# A nanobody against S-adenosylmethionine decarboxylase proenzyme

The target is S-adenosylmethionine decarboxylase proenzyme from the Patescibacteria group, the precursor of an enzyme of polyamine synthesis.

Target sequence, possibly a single domain: MITQRFHYIFDAWGISPKNLNNKKLVDSLLKDVSKICKMRIIGGPLVVQGMEYNPGISGFCIIDFSHISIHTFSGPGEVCVDIFSCKPFNPEEVKKYLLKKLKVKAKNLFFFQVNYPSRR

Starting nanobody: QVKLEESGGGLVQAGGSLRLSCAASGRDFSSYIVGWFRQTPGKERELVAAIMWSPGTTHYADSVKGRFTISRDNAKSTVYLQMNSLKPEDTAVYYCAAKRFGSGLAYWGPGTQVTVSS

Folding the sequences together gives this model.
Amino acid sequence: MITQRFHYIFDAWGISPKNLNNKKLVDSLLKDVSKICKMRIIGGPLVVQGMEYNPGISGFCIIDFSHISIHTFSGPGEVCVDIFSCKPFNPEEVKKYLLKKLKVKAKNLFFFQVNYPSRR
Amino acid sequence: QVKLEESGGGLVQAGGSLRLSCAASGRDFSSYIVGWFRQTPGKERELVAAIMWSPGTTHYADSVKGRFTISRDNAKSTVYLQMNSLKPEDTAVYYCAAKRFGSGLAYWGPGTQVTVSS
């Protein structure tokens, strides 16, 4: 069987900066997104605070079908979620979760599938 | 900053097609992600389709997949939404929005009405 690539990027904005320097938030986002995608964390989560010149929290985990990374940008009030998987998942369920957890409306979230060209 | 204006809306029969345009004025249009949203009275705007800098990086709502195509022409500072096989459920005001990463805000057009009759 050929392994497929399912890769989505979520960009949310309009988020209070106070909420974005919170390691527990990013840790819970990693765990919750993994569960929503019906995947198990097998490495991490690793959650670190960024440097003063790029303030925010970065998180990463290895899931049984690849990885999830999350970055908060406390200056502009943004969160980026990157999900790369060799198994399908429902990005609309991830969107619904992010809107609720980050307390933002649908107009403040873009998300995109990264399309990989055919190798043939 | 960028200013956006939609065009191409109107009345069309079910099964028909329309092409919406989102024309941008301002510099650096190619650095913006652009999305089409739609809104019916009393409901939130919902994302219909989005396109990043590259034409290959897109998103479509499940309700429009296979019927709508988003594209961009950076030389004309314009994003298009080709809407085929239109259904009455597609009736809404359609808005374009543009955003750069790290800006903390999005720019919106005033919207264009699409009405699909059965």

The site lies mostly on strands. It combines the target's aromatic Trp13, Phe110, Phe111 and Phe112 with its acidic Asp11 and Glu78. Numbering runs sequentially along each chain and follows no antibody scheme.

Nothing is measured in a lab: the structures are predicted, and each effect is judged from the modelled interface. Each round alters the current lead, the best design so far.

## CDR2 and CDR3 against the strands

Round 1 makes Gly56Glu + His59Leu in CDR2, and predicted binding is much weaker. In the starting binder, the Gly56 backbone hydrogen-bonds to target Asn115, and His59 rests on target Phe111. The variant cannot be placed reliably. Glutamate may strain a turn suited to glycine, but either substitution could be responsible.

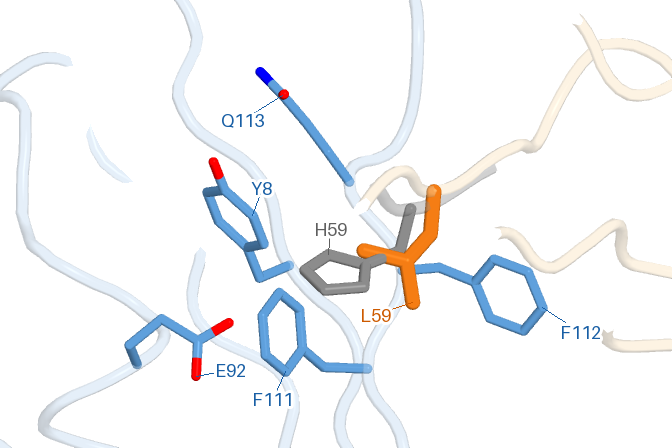
His59Leu near target Phe111, Phe112 and Gln113, with the old side chain gray, the new one orange and target residues blue. Only one of the repeated predictions is pictured each time, with dashes for its possible hydrogen bonds; a bond that most other predictions lack is treated as absent in the text.

In round 2, Lys99Gly in CDR3 is predicted to be severely damaging. The lysine forms salt bridges with target Asp11 and Glu78 while lying against Trp13 and Phe110. Glycine supplies neither charge nor packing, which probably explains why no dependable complex emerges.

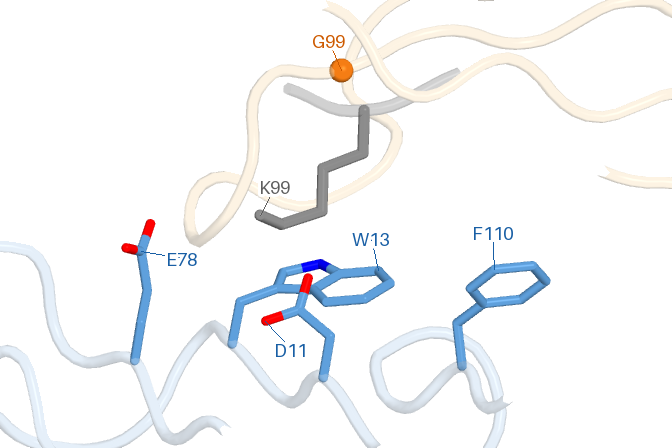
Lys99Gly among target Asp11, Trp13, Glu78 and Phe110.

Round 3, Ile51Pro + Phe101Glu, is computed to be highly unfavorable. Ile51 in CDR2 only grazes target Phe112, and Phe101 in CDR3 lies against target Asp11. The variant's placement is uncertain, but proline could disrupt the binder's strand, and glutamate could be repelled by the acidic patch.

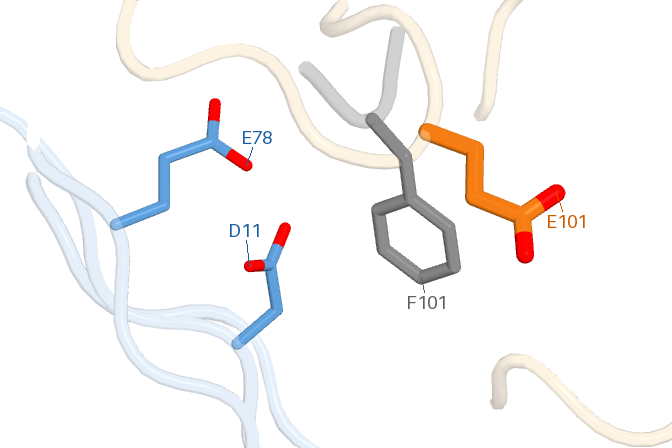
Phe101Glu overlaid on the current lead's pose, near target Asp11 and Glu78.

With Ala50Ile in round 4, predicted binding is far weaker. The small CDR2 alanine sits against target Phe112, and the variant has no convincing binding mode. A larger, branched side chain may be hard to fit there, hydrophobic though it is.

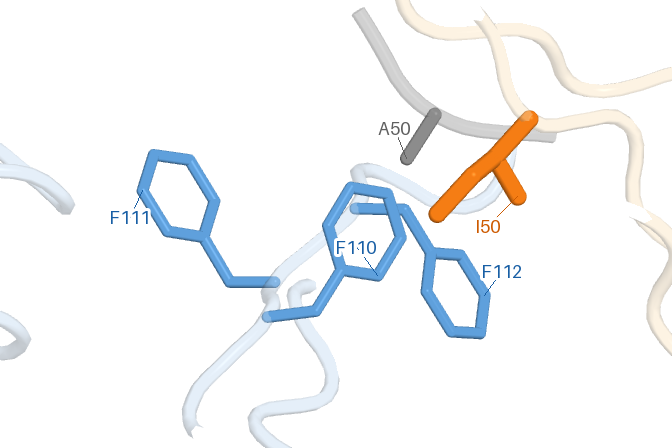
Ala50Ile beside target Phe110, Phe111 and Phe112.

## CDR3 at the acidic patch

Round 5 introduces Lys99Arg, which is predicted to be strongly advantageous and enters the current lead. Like lysine, arginine pairs with target Asp11 and Glu78 and lies against Trp13 and Phe110. Elsewhere, binder Gly56 gains a hydrogen bond between its backbone and that of target Asn115. Since position 99 keeps the same partners, the benefit may be geometric: the broad, flat guanidinium group is well suited to spanning carboxylates beside aromatic rings.

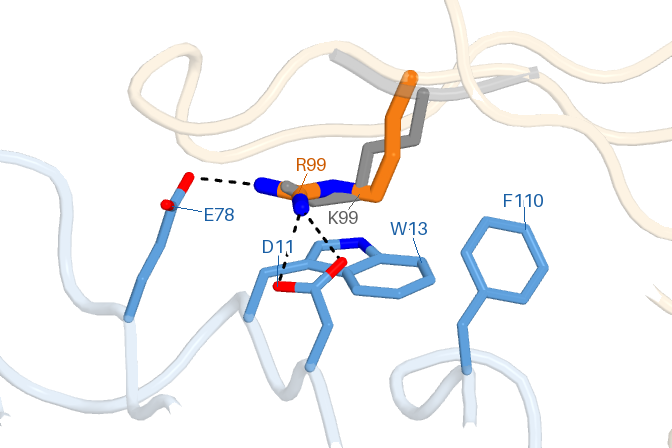
Lys99Arg with target Asp11, Trp13, Glu78 and Phe110.

Arg99Trp + Gly104Met, in round 6, is computed to be very unfavorable. Tryptophan cannot replace the arginine's salt bridges, and methionine adds bulk where the CDR3 backbone hydrogen-bonds to target Glu78. Either could explain why the variant finds no clear position on the target.

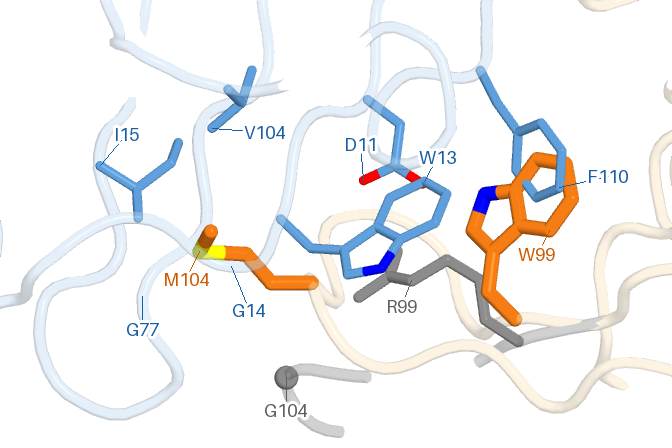
Arg99Trp + Gly104Met overlaid on the current lead's pose, near target Asp11, Trp13, Gly14 and Phe110.

Round 7 tries Arg99Ser alone, and predicted binding is much weaker. The complex is too uncertain to inspect, but serine is neutral and probably too short to reach the acids or cover the rings. Polarity alone does not appear to suffice here.

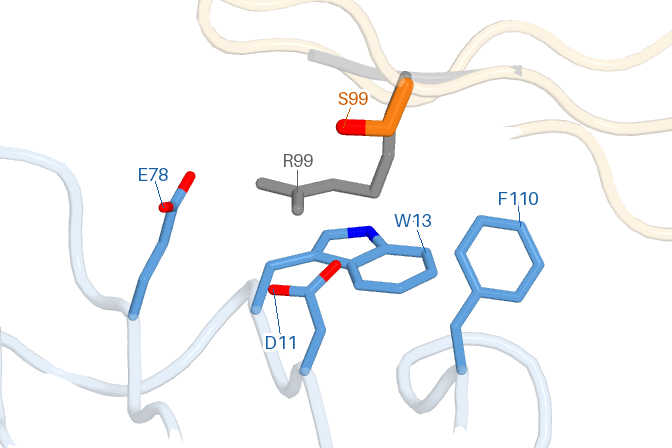
Arg99Ser overlaid on the current lead's pose, among target Asp11, Trp13, Glu78 and Phe110.

## CDR1 and CDR2 at the aromatic patch

In round 8, Ala50Ile + Met52Ile is predicted to be damaging. Both original CDR2 residues contact target Phe112. Ile52 still does, whereas Ile50 meets target Phe110 instead. Binder His59 gains contact with Phe112, but Ile33 loses it, framework Leu47 leaves Phe110, and the bond between the backbones of Gly56 and target Asn115 disappears. This suggests that the branched side chains shift the binder out of its earlier fit.

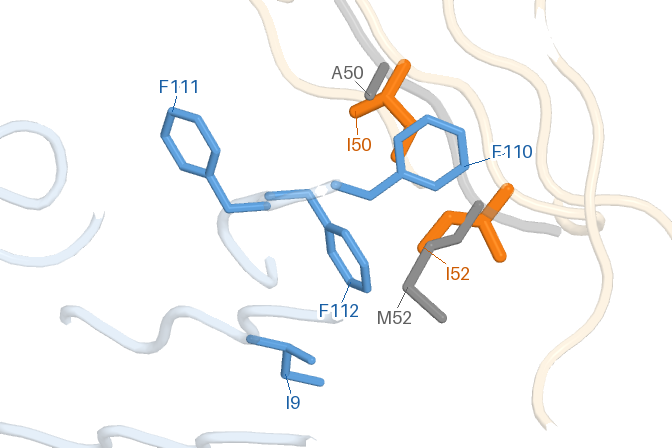
Ala50Ile + Met52Ile beside target Ile9, Phe110, Phe111 and Phe112.

Round 9 combines Ile33Tyr + Ile51Pro, a pair computed to be strongly unfavorable. Ile33 in CDR1 nestles against target Phe110 and Phe112, where tyrosine may be too large. However, the variant yields no trustworthy complex, and it shares its proline with round 3, so tyrosine's own effect is unknown.

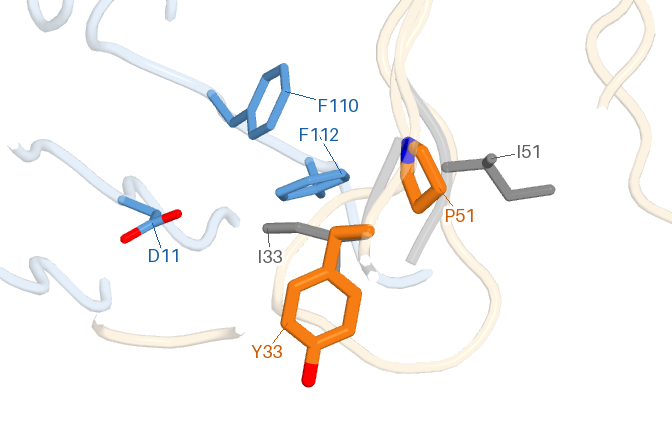
Ile33Tyr + Ile51Pro overlaid on the current lead's pose, near target Asp11, Phe110 and Phe112.

For Val34Arg + Arg99Tyr in round 10, predicted binding is far weaker. Val34 in CDR1 scarcely reaches target Phe110 and may mainly support the nanobody's fold, which arginine could disturb. Tyrosine at 99 removes the charge facing the target's acids. No reliable arrangement emerges, as with the other neutral replacements at 99.

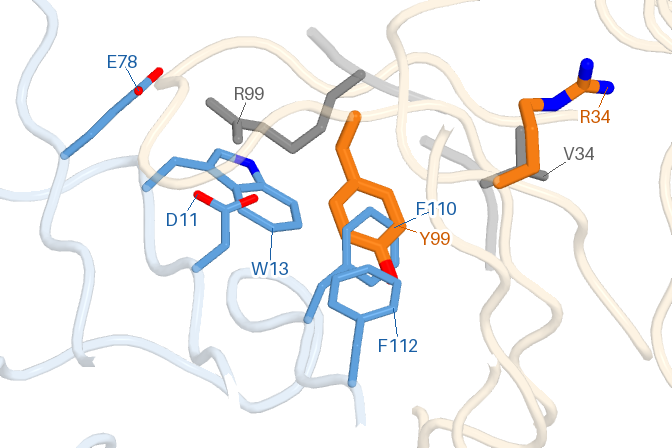
Val34Arg + Arg99Tyr overlaid on the current lead's pose, with target Asp11, Trp13, Glu78 and Phe110.

## The loops around target Glu78 and Phe112

Round 11 brings Thr57Leu + Gly104Arg, which is predicted to be very damaging. Thr57 in CDR2 contacts target Phe112 and Val114, while Gly104 offers its backbone to target Glu78. The variant's docking is unresolved. Arginine might seem to suit the nearby acid, yet it may crowd or reshape the loop, and the leucine could also contribute.

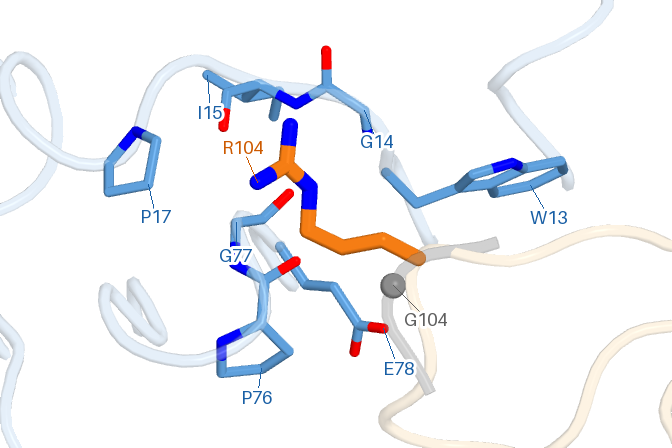
Gly104Arg overlaid on the current lead's pose, near target Trp13, Pro76 and Glu78.

Phe101Tyr, in round 12, is computed to be unfavorable. Either ring lies against target Asp11, and the added hydroxyl gains no new interaction. Over in CDR2, Gly56 loses its bond to the backbone of target Asn115. The local contacts do not explain that distant change.

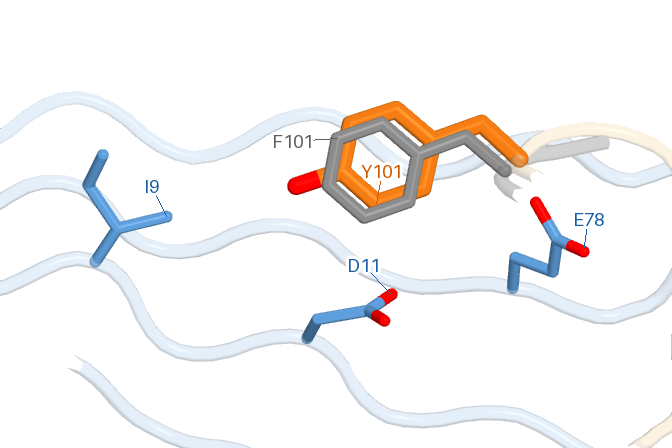
Phe101Tyr beside target Ile9, Asp11 and Glu78.

Round 13 makes Ile33Leu + Phe101Leu, and predicted binding is stronger, so both substitutions join Arg99 in the current lead. Leu33 preserves the packing against target Phe110 and Phe112. Leu101 only brushes target Asp11 and Glu78, giving up the ring's closer contact with Asp11. Leucine may fit the aromatic patch better at 33, or ease crowding near the acids at 101, but neither substitution is tested alone.

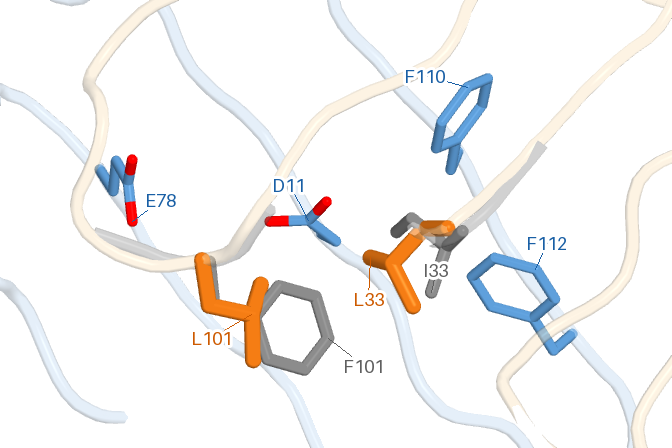
Ile33Leu + Phe101Leu with target Asp11, Glu78, Phe110 and Phe112.

## CDR1 beside target Phe110

In round 14, Val34Leu + Gly35Leu is computed to be highly unfavorable. Both original residues make only glancing contact with target Phe110. Leu35 now presses against that ring, while Leu34 has no consistent partner on the target. Binder Ala50, His59 and Arg99 gain packing with target Phe110, Phe112 and Glu78, respectively. Meanwhile, binder Leu33 loses Phe112, and framework Phe37 and Leu47 lose Phe110 and Phe111, respectively. The new contacts apparently do not make up for those displaced.

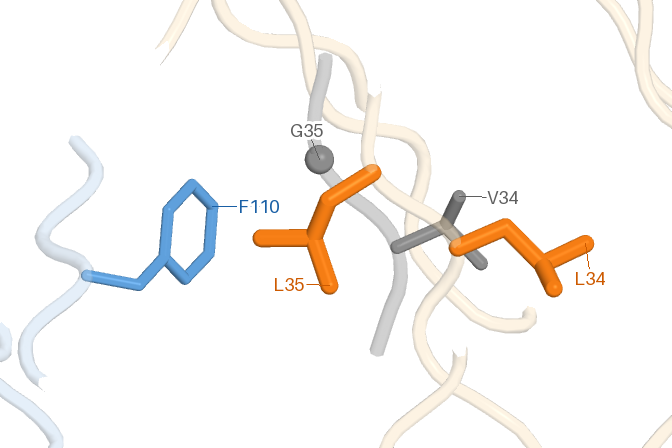
Val34Leu + Gly35Leu next to target Phe110.

Round 15, Gly35Arg, is predicted to be severely damaging. A long, charged side chain replaces glycine next to target Phe110, and the binder can no longer be positioned with confidence. Together with round 14, this suggests little spare room at position 35.

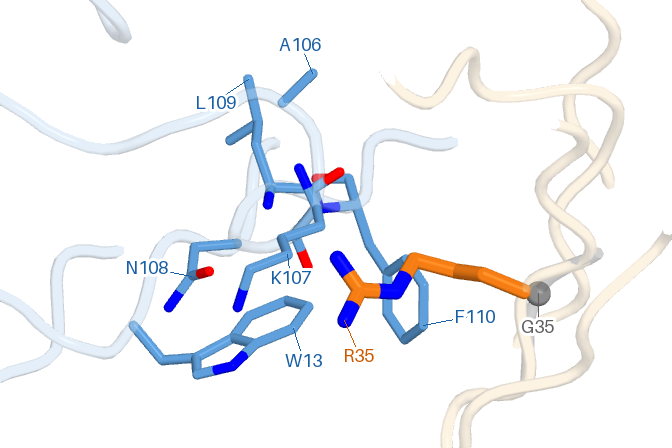
Gly35Arg overlaid on the current lead's pose, near target Trp13, Lys107 and Phe110.

## The CDR2 backbone and the flank of CDR3

Thr58Ser + Arg100Tyr, in round 16, is predicted to be tolerated, with essentially no change, and the current lead stays as it is. Serine keeps the threonine's main-chain hydrogen bond with the backbone of target Gln113. Arginine and tyrosine at 100 both merely skim target Glu78. Neither side chain seems to contribute much to the interface.

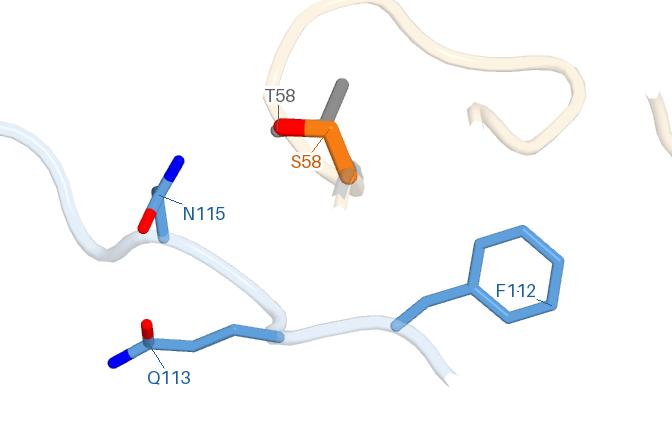
Thr58Ser beside target Phe112, Gln113 and Asn115.

## The interface as a whole

The best design overall carries Ile33Leu + Lys99Arg + Phe101Leu. Its interface is modelled with confidence, and its predicted binding is much stronger than that of the starting nanobody.

Final sequence: QVKLEESGGGLVQAGGSLRLSCAASGRDFSSYLVGWFRQTPGKERELVAAIMWSPGTTHYADSVKGRFTISRDNAKSTVYLQMNSLKPEDTAVYYCAARRLGSGLAYWGPGTQVTVSS

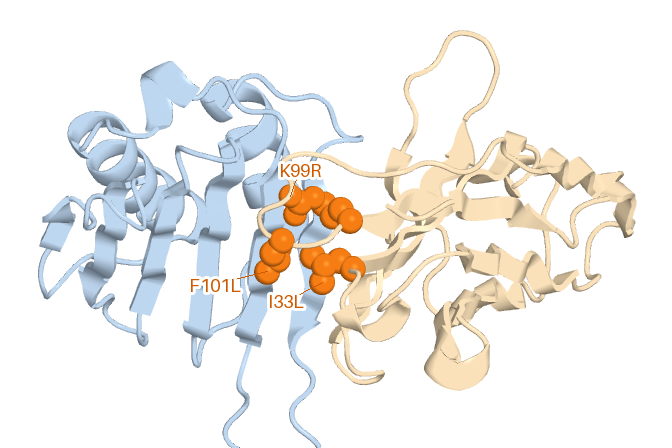
The final complex, with the target pale blue, the binder pale orange and the side chains of Ile33Leu + Lys99Arg + Phe101Leu as orange spheres.

The predictions favor, above all, a long, positive side chain at binder position 99, preferably arginine, to join target Asp11 and Glu78 while covering Trp13 and Phe110. The binder's backbone also engages the target, with residues 102 to 104 bonding to Glu78, residue 58 to Gln113 and residue 56 to Asn115. Keeping glycine at 56 and 104 looks prudent, although each is replaced only alongside another substitution.

Against the target's three adjacent phenylalanines, the favored surface is closely fitted and mostly hydrophobic: Leu33, Ala50, Met52, Thr57 and His59, supported by framework Phe37 and Leu47. Leucine serves at 101 when paired with Leu33, and positions 58 and 100 appear to allow some variation. The predictions argue against neutral residues at 99, added bulk at 35 or 50, tyrosine at 101 and, less certainly, proline at 51.